# Editing a nanobody against molybdopterin-guanine dinucleotide biosynthesis protein A

The starting design is a nanobody that sits across strands, helices and loops of molybdopterin-guanine dinucleotide biosynthesis protein A from Chloroflexales, using all three CDRs and part of its framework.

Target sequence, possibly a single domain: MFARVQSVEPSDGQRVRVVFTTGEEREIDLSPYIATGPIFALVRTDPAFFRTVFVDGGTVAWPNGADIDPDVLYHGRTPPWAEATLYTEESRSR

Starting design: QVQLVESGGGLVQAGGSLRLSCAASGYTESILAMGWFRQAPGKEREGVAAMISEDGKTLYADSVKGRFTISRDKGKNTVYLQMDSLKPEDTATYYCAAVNVTSGGYNTAQWGQGTQVTVSS

Predicted starting complex, target first:
């Protein structure tokens, strides 16, 4: 399934309410998706910056250029790289 | 609605400086953050610098930290990007962006038309 984000609204904590182009509305905890990586540092540590989240070309994005693939949000809560890390120590080289 | 007008781009020698301006108009009280992105041909658009409207906190891409400075004129809803020690790899179209909250409660972004910065070696 091919999904894009139509609108995003920050909610409590590190959650957002999204409407997908499919018409589905969901509240999603973004903490697994912003937990690592230097580009997400302010997203995860600064509540005011987190709340500047917006839609950029169907992605969930922030003003520093950080973004999250909408298919990841639509199909699951665990990013592929996080799943690989959980099951094999060598996944970090991918 | 928010409208953005960029200016200040141009051609400059490596090591030189440019100052970009982005003036916001319209429903500017809804702006949560303003910032700058850039895109070189064949590359993805990347964030350069941003300022959170609430507290003036600034952030920078690692590639420009120490060389670029974002600032604002609160009275006129204008942000500036001072670009010093320019390098050929800074060559790109620079876009101003503003994130604002809509009456429906969700966030949206407005983009300027872009201004070209070309740094010759």
């Amino acid at each position: 399934m091919f999904a894009r984000v139509q609108s995003v609204e920050p909610s409590d904590g590190q959650r957002v309410r999204v409407v997908f182009t499919t018409g589905e509305e969901r509240e999603i905890d973004l903490s697994p998706y912003i937990a690592t990586g230097p580009i997400f540092a302010l997203v995860r540590t600064d509540p005011a910056f987190f709340r500047t989240v917006f839609v950029d070309g169907g992605t969930v994005a922030w003003p520093n250029g950080a973004d999250i693939d909408p298919d990841v949000l639509y199909h699951g809560r665990t990013p592929p790289w996080a799943e690989a890390t959980l099951y094999t120590e060598e996944s970090r080289s991918r | 609605q928010v409208q953005l007008v960029e200016s200040g781009g141009g051609l400059v020698q490596a090591g030189g400086s440019l100052r970009l301006s982005c003036a916001a108009s319209g429903y500017t009280e809804s702006i949560l953050a303003m910032g700058w992105f850039r895109q070189a041909p064949g590359k993805e658009r990347e964030g350069v610098a941003a300022m959170i409207s609430e507290d003036g906190k600034t952030l920078y891409a690692d590639s420009v930290k120490g060389r670029f400075t974002i600032s604002r004129d609160k009275g006129k809803n204008t942000v500036y990007l001072q670009m010093d020690s320019l390098k050929p790899e800074d060559t790109a179209t620079y876009y101003c962006a503003a994130v604002n909250v809509t009456s429906g409660g969700y966030n949206t972004a407005q983009w300027g038309q872009g201004t070209q910065v070309t740094v010759s070696s």

Numbering runs sequentially along each chain and follows no antibody scheme. In CDR1, Leu32 and Ala33 rest against target Thr52. In CDR2, Ala50 meets target Pro63, Ile52 and Leu59 meet target Phe49, and Lys57 forms a salt bridge with target Asp46. CDR3 extends from target Phe54 to the strand at Ser7 to Glu9. Framework residues Phe37, Arg45 and Trp111 engage target Pro63, Asp56 and Phe54, respectively.

All structures here are computed, and each edit's effect is inferred from them rather than measured. Each variant is built on the best design so far, called the reference. Edits always name binder residues.

## Ala50→Phe and Leu59→Asp

Ala50 touches target Pro63, while Leu59 lies against target Leu42 and Phe49. With these edits, affinity will probably rise substantially, and the variant becomes the reference.

Phe50 spans target Leu42, Phe49, Pro63 and Asn64, while Asp59 only grazes Leu42. The ring appears to take over the hydrophobic patch that leucine vacates, though either edit could be responsible for the gain.

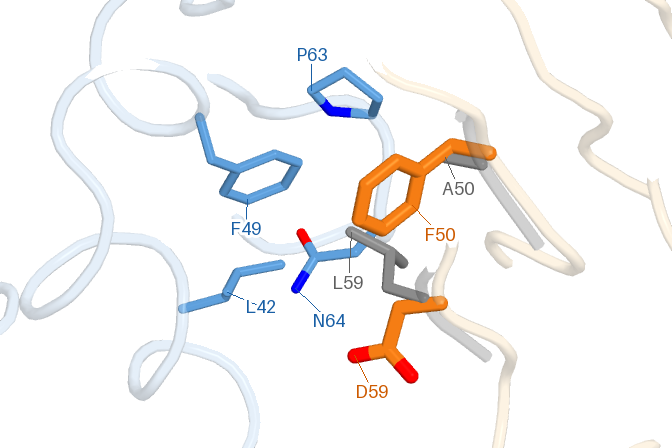
Ala50→Phe and Leu59→Asp near target Leu42, Phe49, Pro63 and Asn64, with old side chains gray, new ones orange and target residues blue. Only one of the repeated predictions is pictured each time, with dashes for its possible hydrogen bonds; only those that persist from model to model count as bonds in the text.

## Asn107→Glu

Asn107 in CDR3 pairs its backbone with target Val8 and hydrogen-bonds to the backbone of target Arg51 and Val53. The predicted effect of glutamate is highly unfavorable for binding.

The nanobody can no longer be placed reliably. An amide can donate hydrogen bonds to backbone carbonyls and a carboxylate cannot, which may explain the loss.

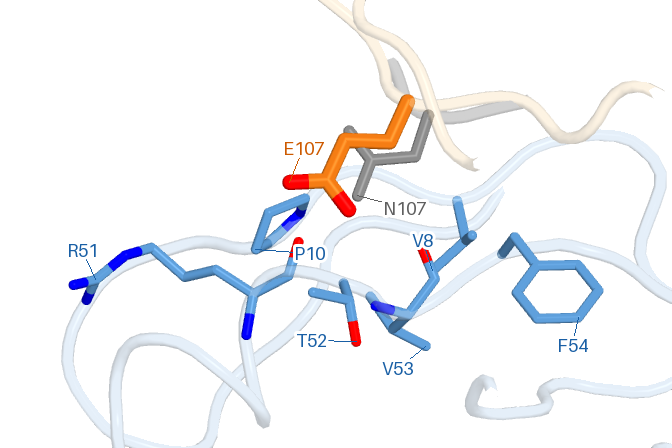
Asn107→Glu, overlaid on the reference pose, with target Val8, Pro10 and Arg51 to Phe54.

## Asp59→Gln and Val99→Ile

Asp59 skims target Leu42, and Val99 in CDR3 rests on target Thr52 and Phe54. Relative to the reference, the pair weakens the modelled association.

Gln59 reaches target Leu42 and Phe49, and Ile99 keeps valine's partners. However, binder Phe50 loses target Phe49 and Asn64, and binder Asp55 approaches target Asp46. Crowding and charge repulsion may outweigh the added contacts.

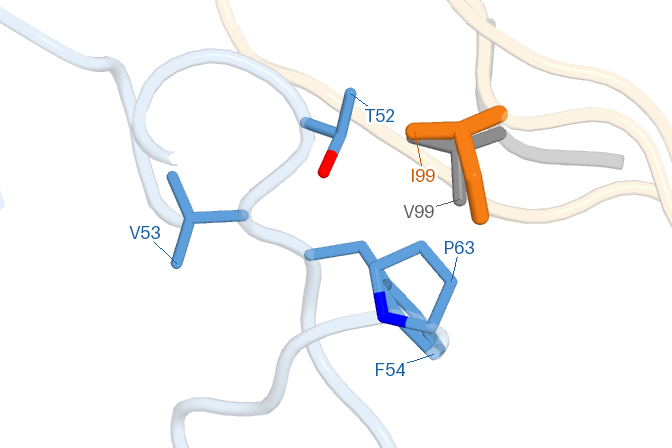
Val99→Ile beside target Thr52, Val53, Phe54 and Pro63.

## Leu32→Asp

Leu32 in CDR1 leans on target Thr52. With aspartate there, affinity is expected to fall sharply.

No dependable binding arrangement emerges. A likely reason is that leucine offers nonpolar surface, whereas a short, polar side chain is costly to withdraw from water.

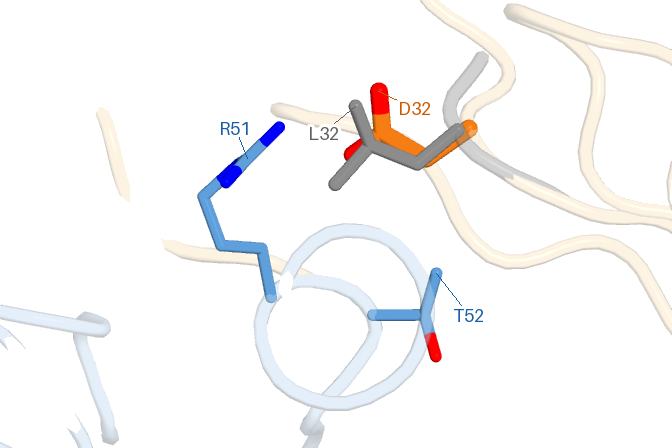
Leu32→Asp near target Arg51 and Thr52.

## Leu32→Asn and Lys57→Thr

Leu32 contacts target Thr52, and Lys57 pairs with the opposite charge of target Asp46. The computed effect is strongly unfavorable.

The placement is again uncertain. Asparagine is neutral yet still polar, and threonine cannot form a salt bridge, so both edits may cost something.

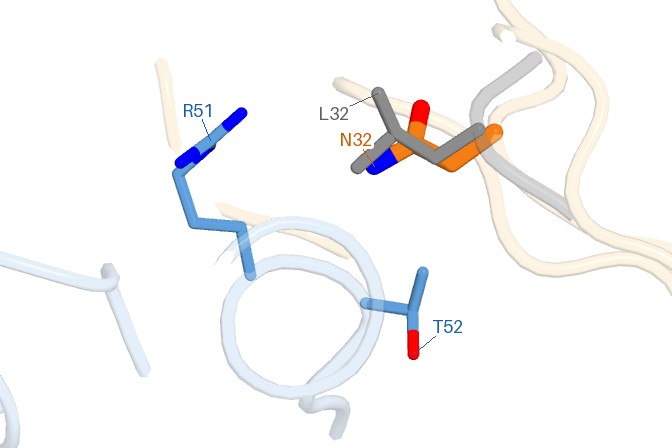
Leu32→Asn near target Arg51 and Thr52.

## Phe50→Met and Gly105→His

Phe50 covers target Leu42, Phe49, Pro63 and Asn64, while Gly105 in CDR3 brushes target Glu9. Compared with the reference, this variant is predicted to associate much more weakly.

Met50 loses target Leu42, His105 settles against target Glu9, and binder Asp55 nears the like charge of target Asp46. Binder Asn107 also loses its backbone bond to target Val8, suggesting a costly shift in CDR3.

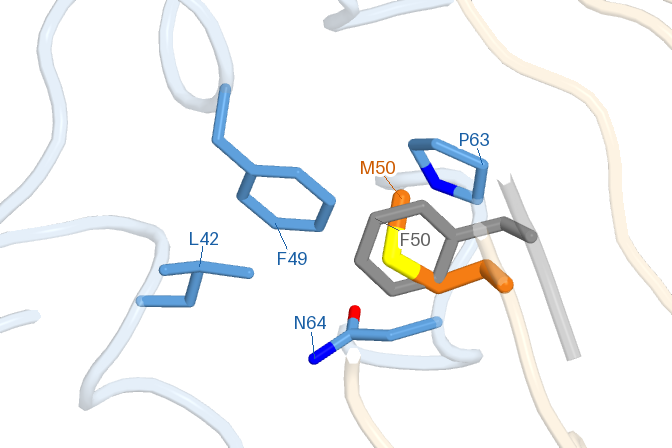
Phe50→Met among target Leu42, Phe49, Pro63 and Asn64.

## Phe50→Asn

This edit exchanges the same ring, stretching from target Leu42 to Asn64, for a small amide. Affinity will probably increase, and Asn50 joins Asp59 in the new reference.

Asn50 retains only target Pro63, so the contacts do not explain the gain. A compact polar group may sit more comfortably beside this target loop. Touching more of the target need not make a design better.

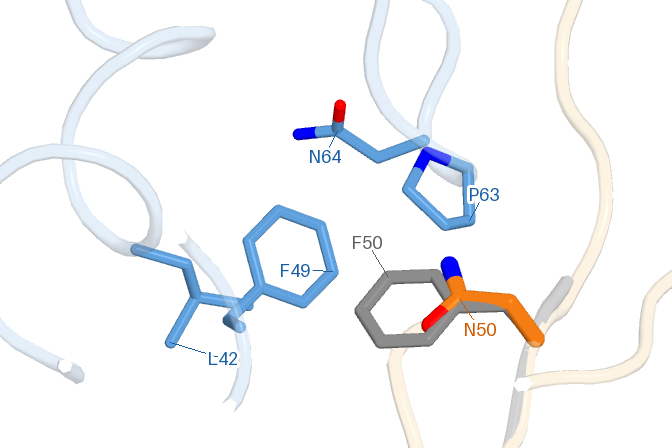
Phe50→Asn among target Leu42, Phe49, Pro63 and Asn64.

## Thr108→Val

Thr108 in CDR3 makes only glancing contact with target Phe54. The predicted effect of valine is very unfavorable.

The complex no longer takes a well-defined arrangement, which so slight a contact cannot explain. Valine has threonine's shape but lacks its hydroxyl, so that group may help organize the binder's loop.

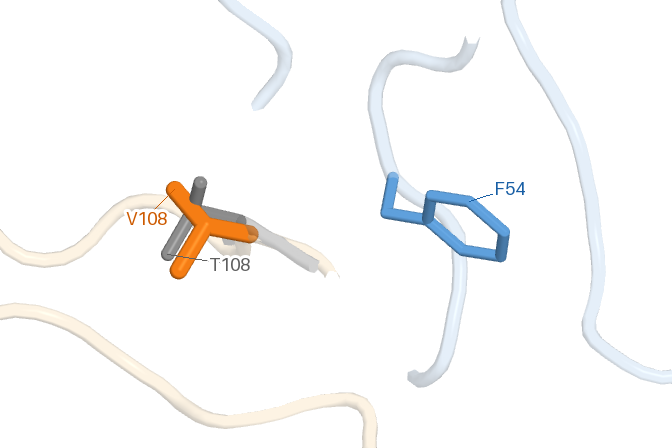
Thr108→Val beside target Phe54.

## Glu54→Arg and Gly105→Tyr

Glu54 in CDR2 just reaches target Ala48, as Gly105 does target Glu9. Against the reference, these edits greatly weaken the computed association.

The resulting pose is too uncertain to supply contacts. The charge reversal, the replacement of a flexible glycine with a bulky ring, or both could be responsible.

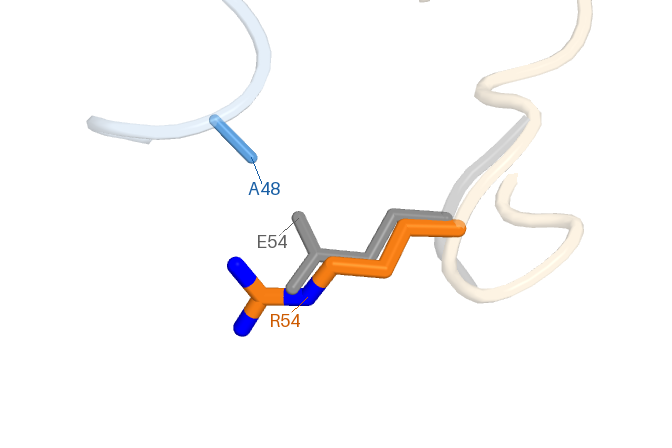
Glu54→Arg, overlaid on the reference pose, near target Ala48.

## Ala33→Ser and Asn107→Met

Ala33 sits against target Thr52, and Asn107 bonds to the target backbone at Val8, Arg51 and Val53. With both replaced, affinity will probably drop steeply.

No trustworthy placement results. Methionine, like glutamate, lacks asparagine's side-chain hydrogen-bond donor, although the added polarity of Ser33 may also contribute.

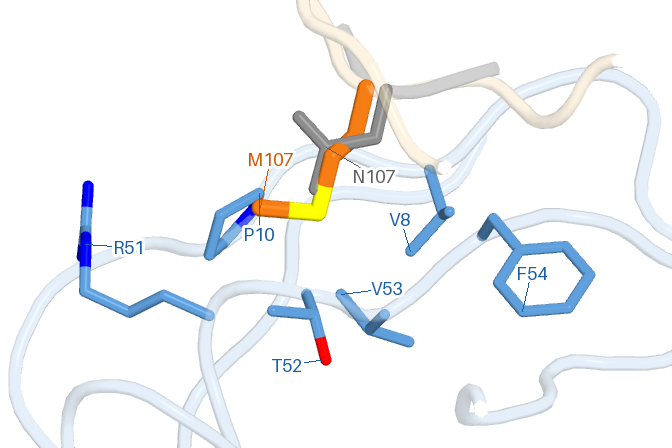
Asn107→Met, overlaid on the reference pose, with target Val8, Pro10 and Arg51 to Phe54.

## Asn100→Leu and Tyr106→Ser

Within CDR3, Asn100 has no consistent target partner and Tyr106 lies on target Ser7. The predicted effect is favorable, and both edits enter the reference.

Ser106 contacts target Glu9, while Leu100 still has no steady partner. Serine may fit more easily along the target strand, or leucine may influence the loop's shape. The pair cannot separate these possibilities.

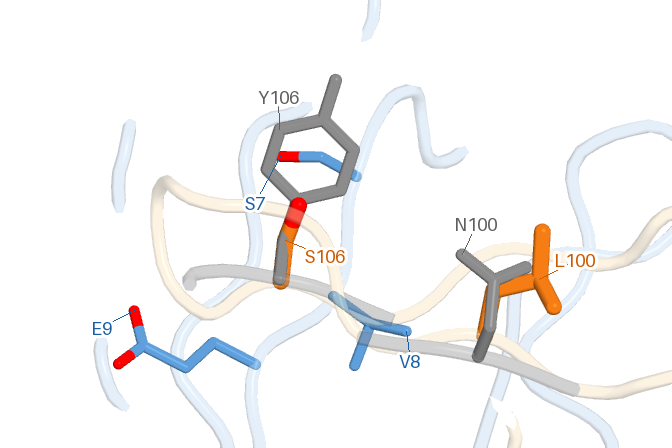
Tyr106→Ser and Asn100→Leu with target Ser7, Val8 and Glu9.

## Asn50→Ala

Asn50 touches target Pro63, and this edit restores the starting residue. Relative to the reference, alanine weakens the predicted association.

Ala50 meets target Pro63 and Asn64. Binder Ala33 and Phe37 gain target Pro63 and Gly65, respectively, and binder Asp59 hydrogen-bonds to target Asn64. These additions leave the decline unexplained, but asparagine now outranks both a larger and a smaller residue in single edits.

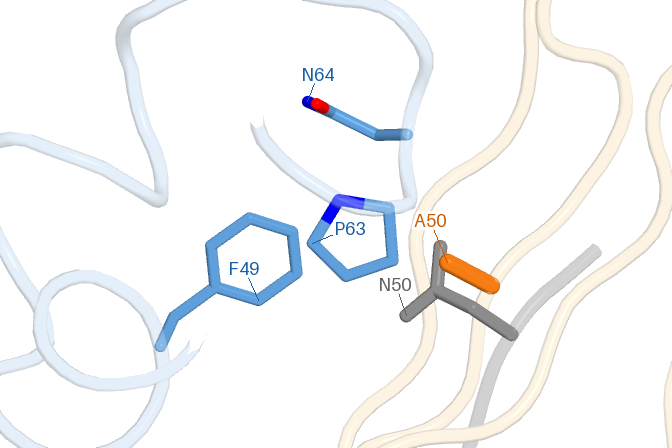
Asn50→Ala near target Phe49, Pro63 and Asn64.

## Gly105→Ser and Ser106→Ala

Gly105 lightly meets target Glu9 and Pro10, and Ser106 rests against Glu9. With these edits, affinity is expected to decrease greatly.

Ser105 takes up the contact with target Glu9, while Ala106 only skims the strand. A large loss from such small changes suggests that the loop needs glycine's backbone freedom, the hydroxyl at 106, or both.

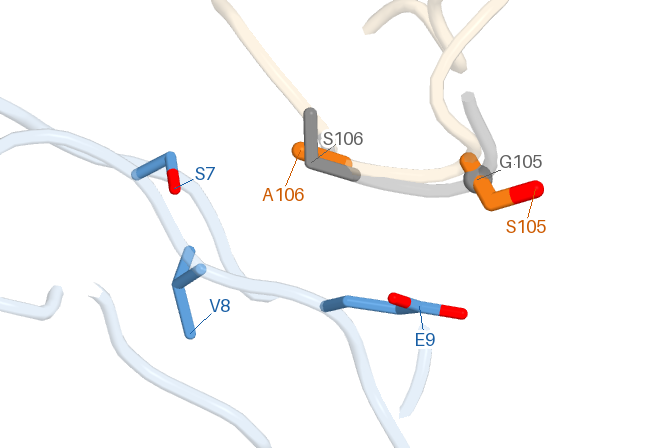
Ser106→Ala and Gly105→Ser along target Ser7, Val8 and Glu9.

## Gly104→Tyr

Gly104 in CDR3 lies at the fringe of target Glu9. The modelled effect of tyrosine is unfavorable.

Tyr104 remains just as peripheral, so contacts offer no explanation. Glycine may permit a turn that other residues strain.

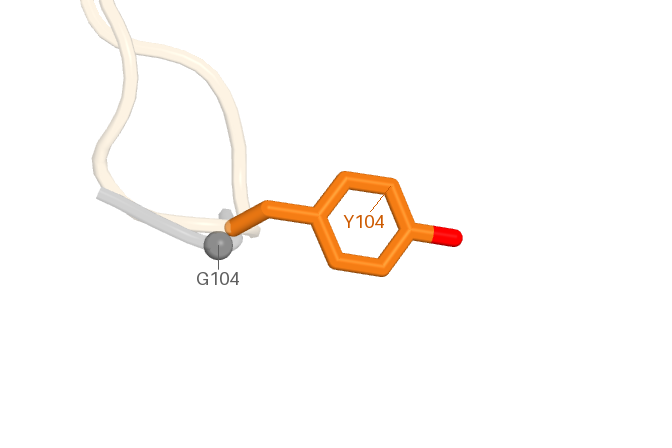
Gly104→Tyr, with no target residue close enough to be drawn.

## Gly105→Thr and Ser106→Asn

Gly105 grazes target Glu9 and Pro10, with Ser106 more firmly against Glu9. Compared with the reference, the predicted association is far weaker.

Thr105 hydrogen-bonds to target Glu9 and Asn106 moves to target Ser7, while binder Ala33 loses target Thr52. The new bond may not repay the cost of reshaping the loop.

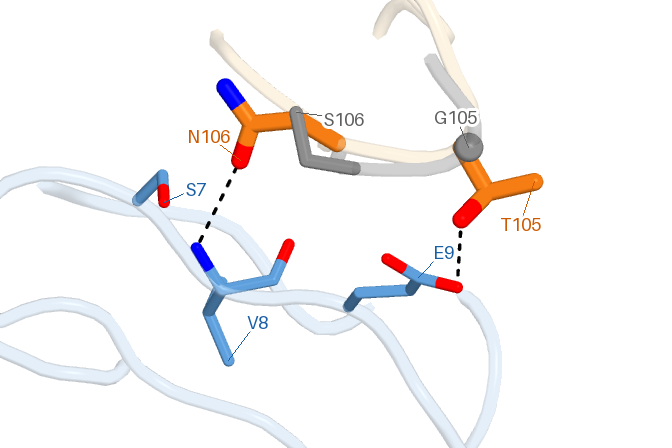
Ser106→Asn and Gly105→Thr along target Ser7, Val8 and Glu9.

## Asn50→Met and Gly104→Lys

Asn50 contacts target Pro63, and Gly104 hardly reaches target Glu9. After these edits, affinity will probably be much lower.

Met50 adds target Phe49 and Asn64, but Lys104 forms no salt bridge with target Glu9. An opposite charge nearby does not ensure pairing, and losing either the asparagine or the glycine could contribute to the decline.

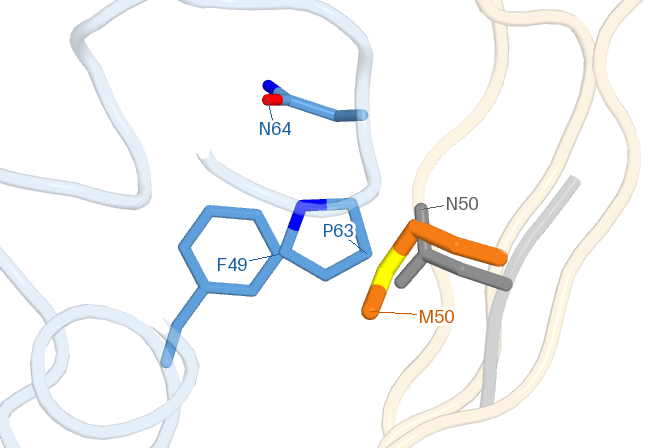
Asn50→Met near target Phe49, Pro63 and Asn64.

## Ile52→Gln and Gly104→Leu

Ile52 in CDR2 presses against target Phe49, while Gly104 borders target Glu9. The computed effect is unfavorable.

Gln52 touches target Ala48 and Phe49, and Leu104 stays marginal. A polar amide may suit the aromatic ring less well, though the missing glycine could also account for the result.

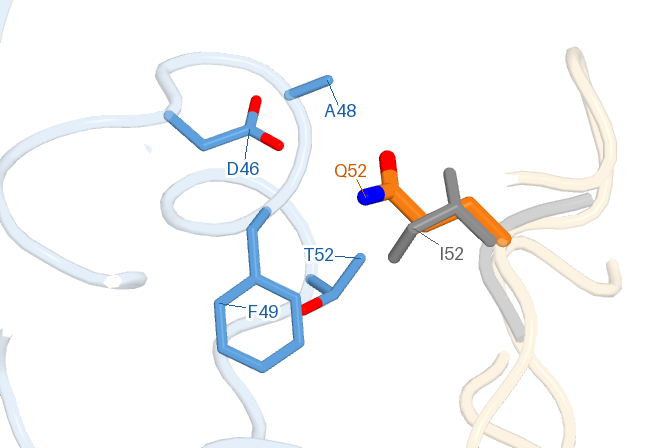
Ile52→Gln among target Asp46, Ala48, Phe49 and Thr52.

## Asn50→Ser and Ile52→Val

Asn50 and Ile52 meet target Pro63 and Phe49, respectively. Relative to the reference, shortening both weakens the modelled association.

Both contacts persist, Val52 adds target Ala48, and binder Asp59 hydrogen-bonds to target Asn64. The contacts reveal no clear cause, although the shorter side chains may fit less snugly.

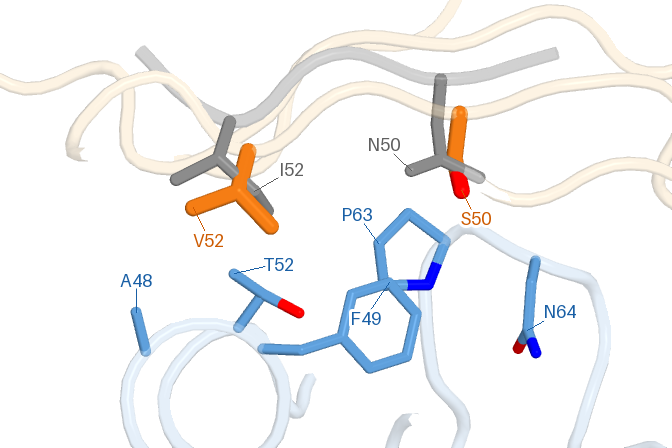
Ile52→Val and Asn50→Ser with target Ala48, Phe49, Thr52, Pro63 and Asn64.

## The resulting design

The best design carries Ala50→Asn, Leu59→Asp, Asn100→Leu and Tyr106→Ser. It is predicted to bind far better than the start, with a confidently modelled interface.

Final sequence: QVQLVESGGGLVQAGGSLRLSCAASGYTESILAMGWFRQAPGKEREGVANMISEDGKTDYADSVKGRFTISRDKGKNTVYLQMDSLKPEDTATYYCAAVLVTSGGSNTAQWGQGTQVTVSS

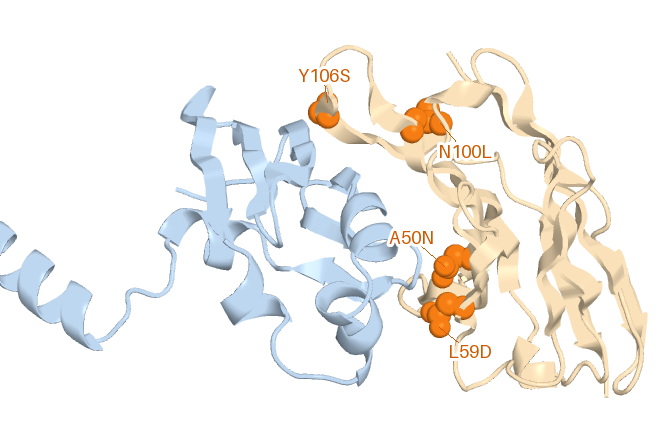
The whole final complex, with the target pale blue, the binder pale orange and side chains that differ from the start as orange spheres.

## What this target wants from a binder

The predictions favor a CDR3 anchored to the target backbone by Asn107, with Thr108 beside it. They favor glycine at binder position 104 and probably at 105, although the latter changes only alongside other edits. Leu100 and Ser106 are supported as a pair.

In the preferred models, nonpolar binder side chains cover the central surface: Ala33 and Val99 at target Thr52, Val99, Ala109 and Trp111 at target Phe54, Ile52 at target Phe49, and Phe37 at target Pro63. Binder Arg45 and Lys57 complement target Asp56 and Asp46. At binder position 50, asparagine fares best among the residues tried, with Asp59 as its companion near target Leu42.

The predictions argue against making binder Leu32 polar, removing the Asn107 amide or Thr108 hydroxyl, and adding side chains to the CDR3 glycines. They also caution against choosing an edit merely because it adds contacts.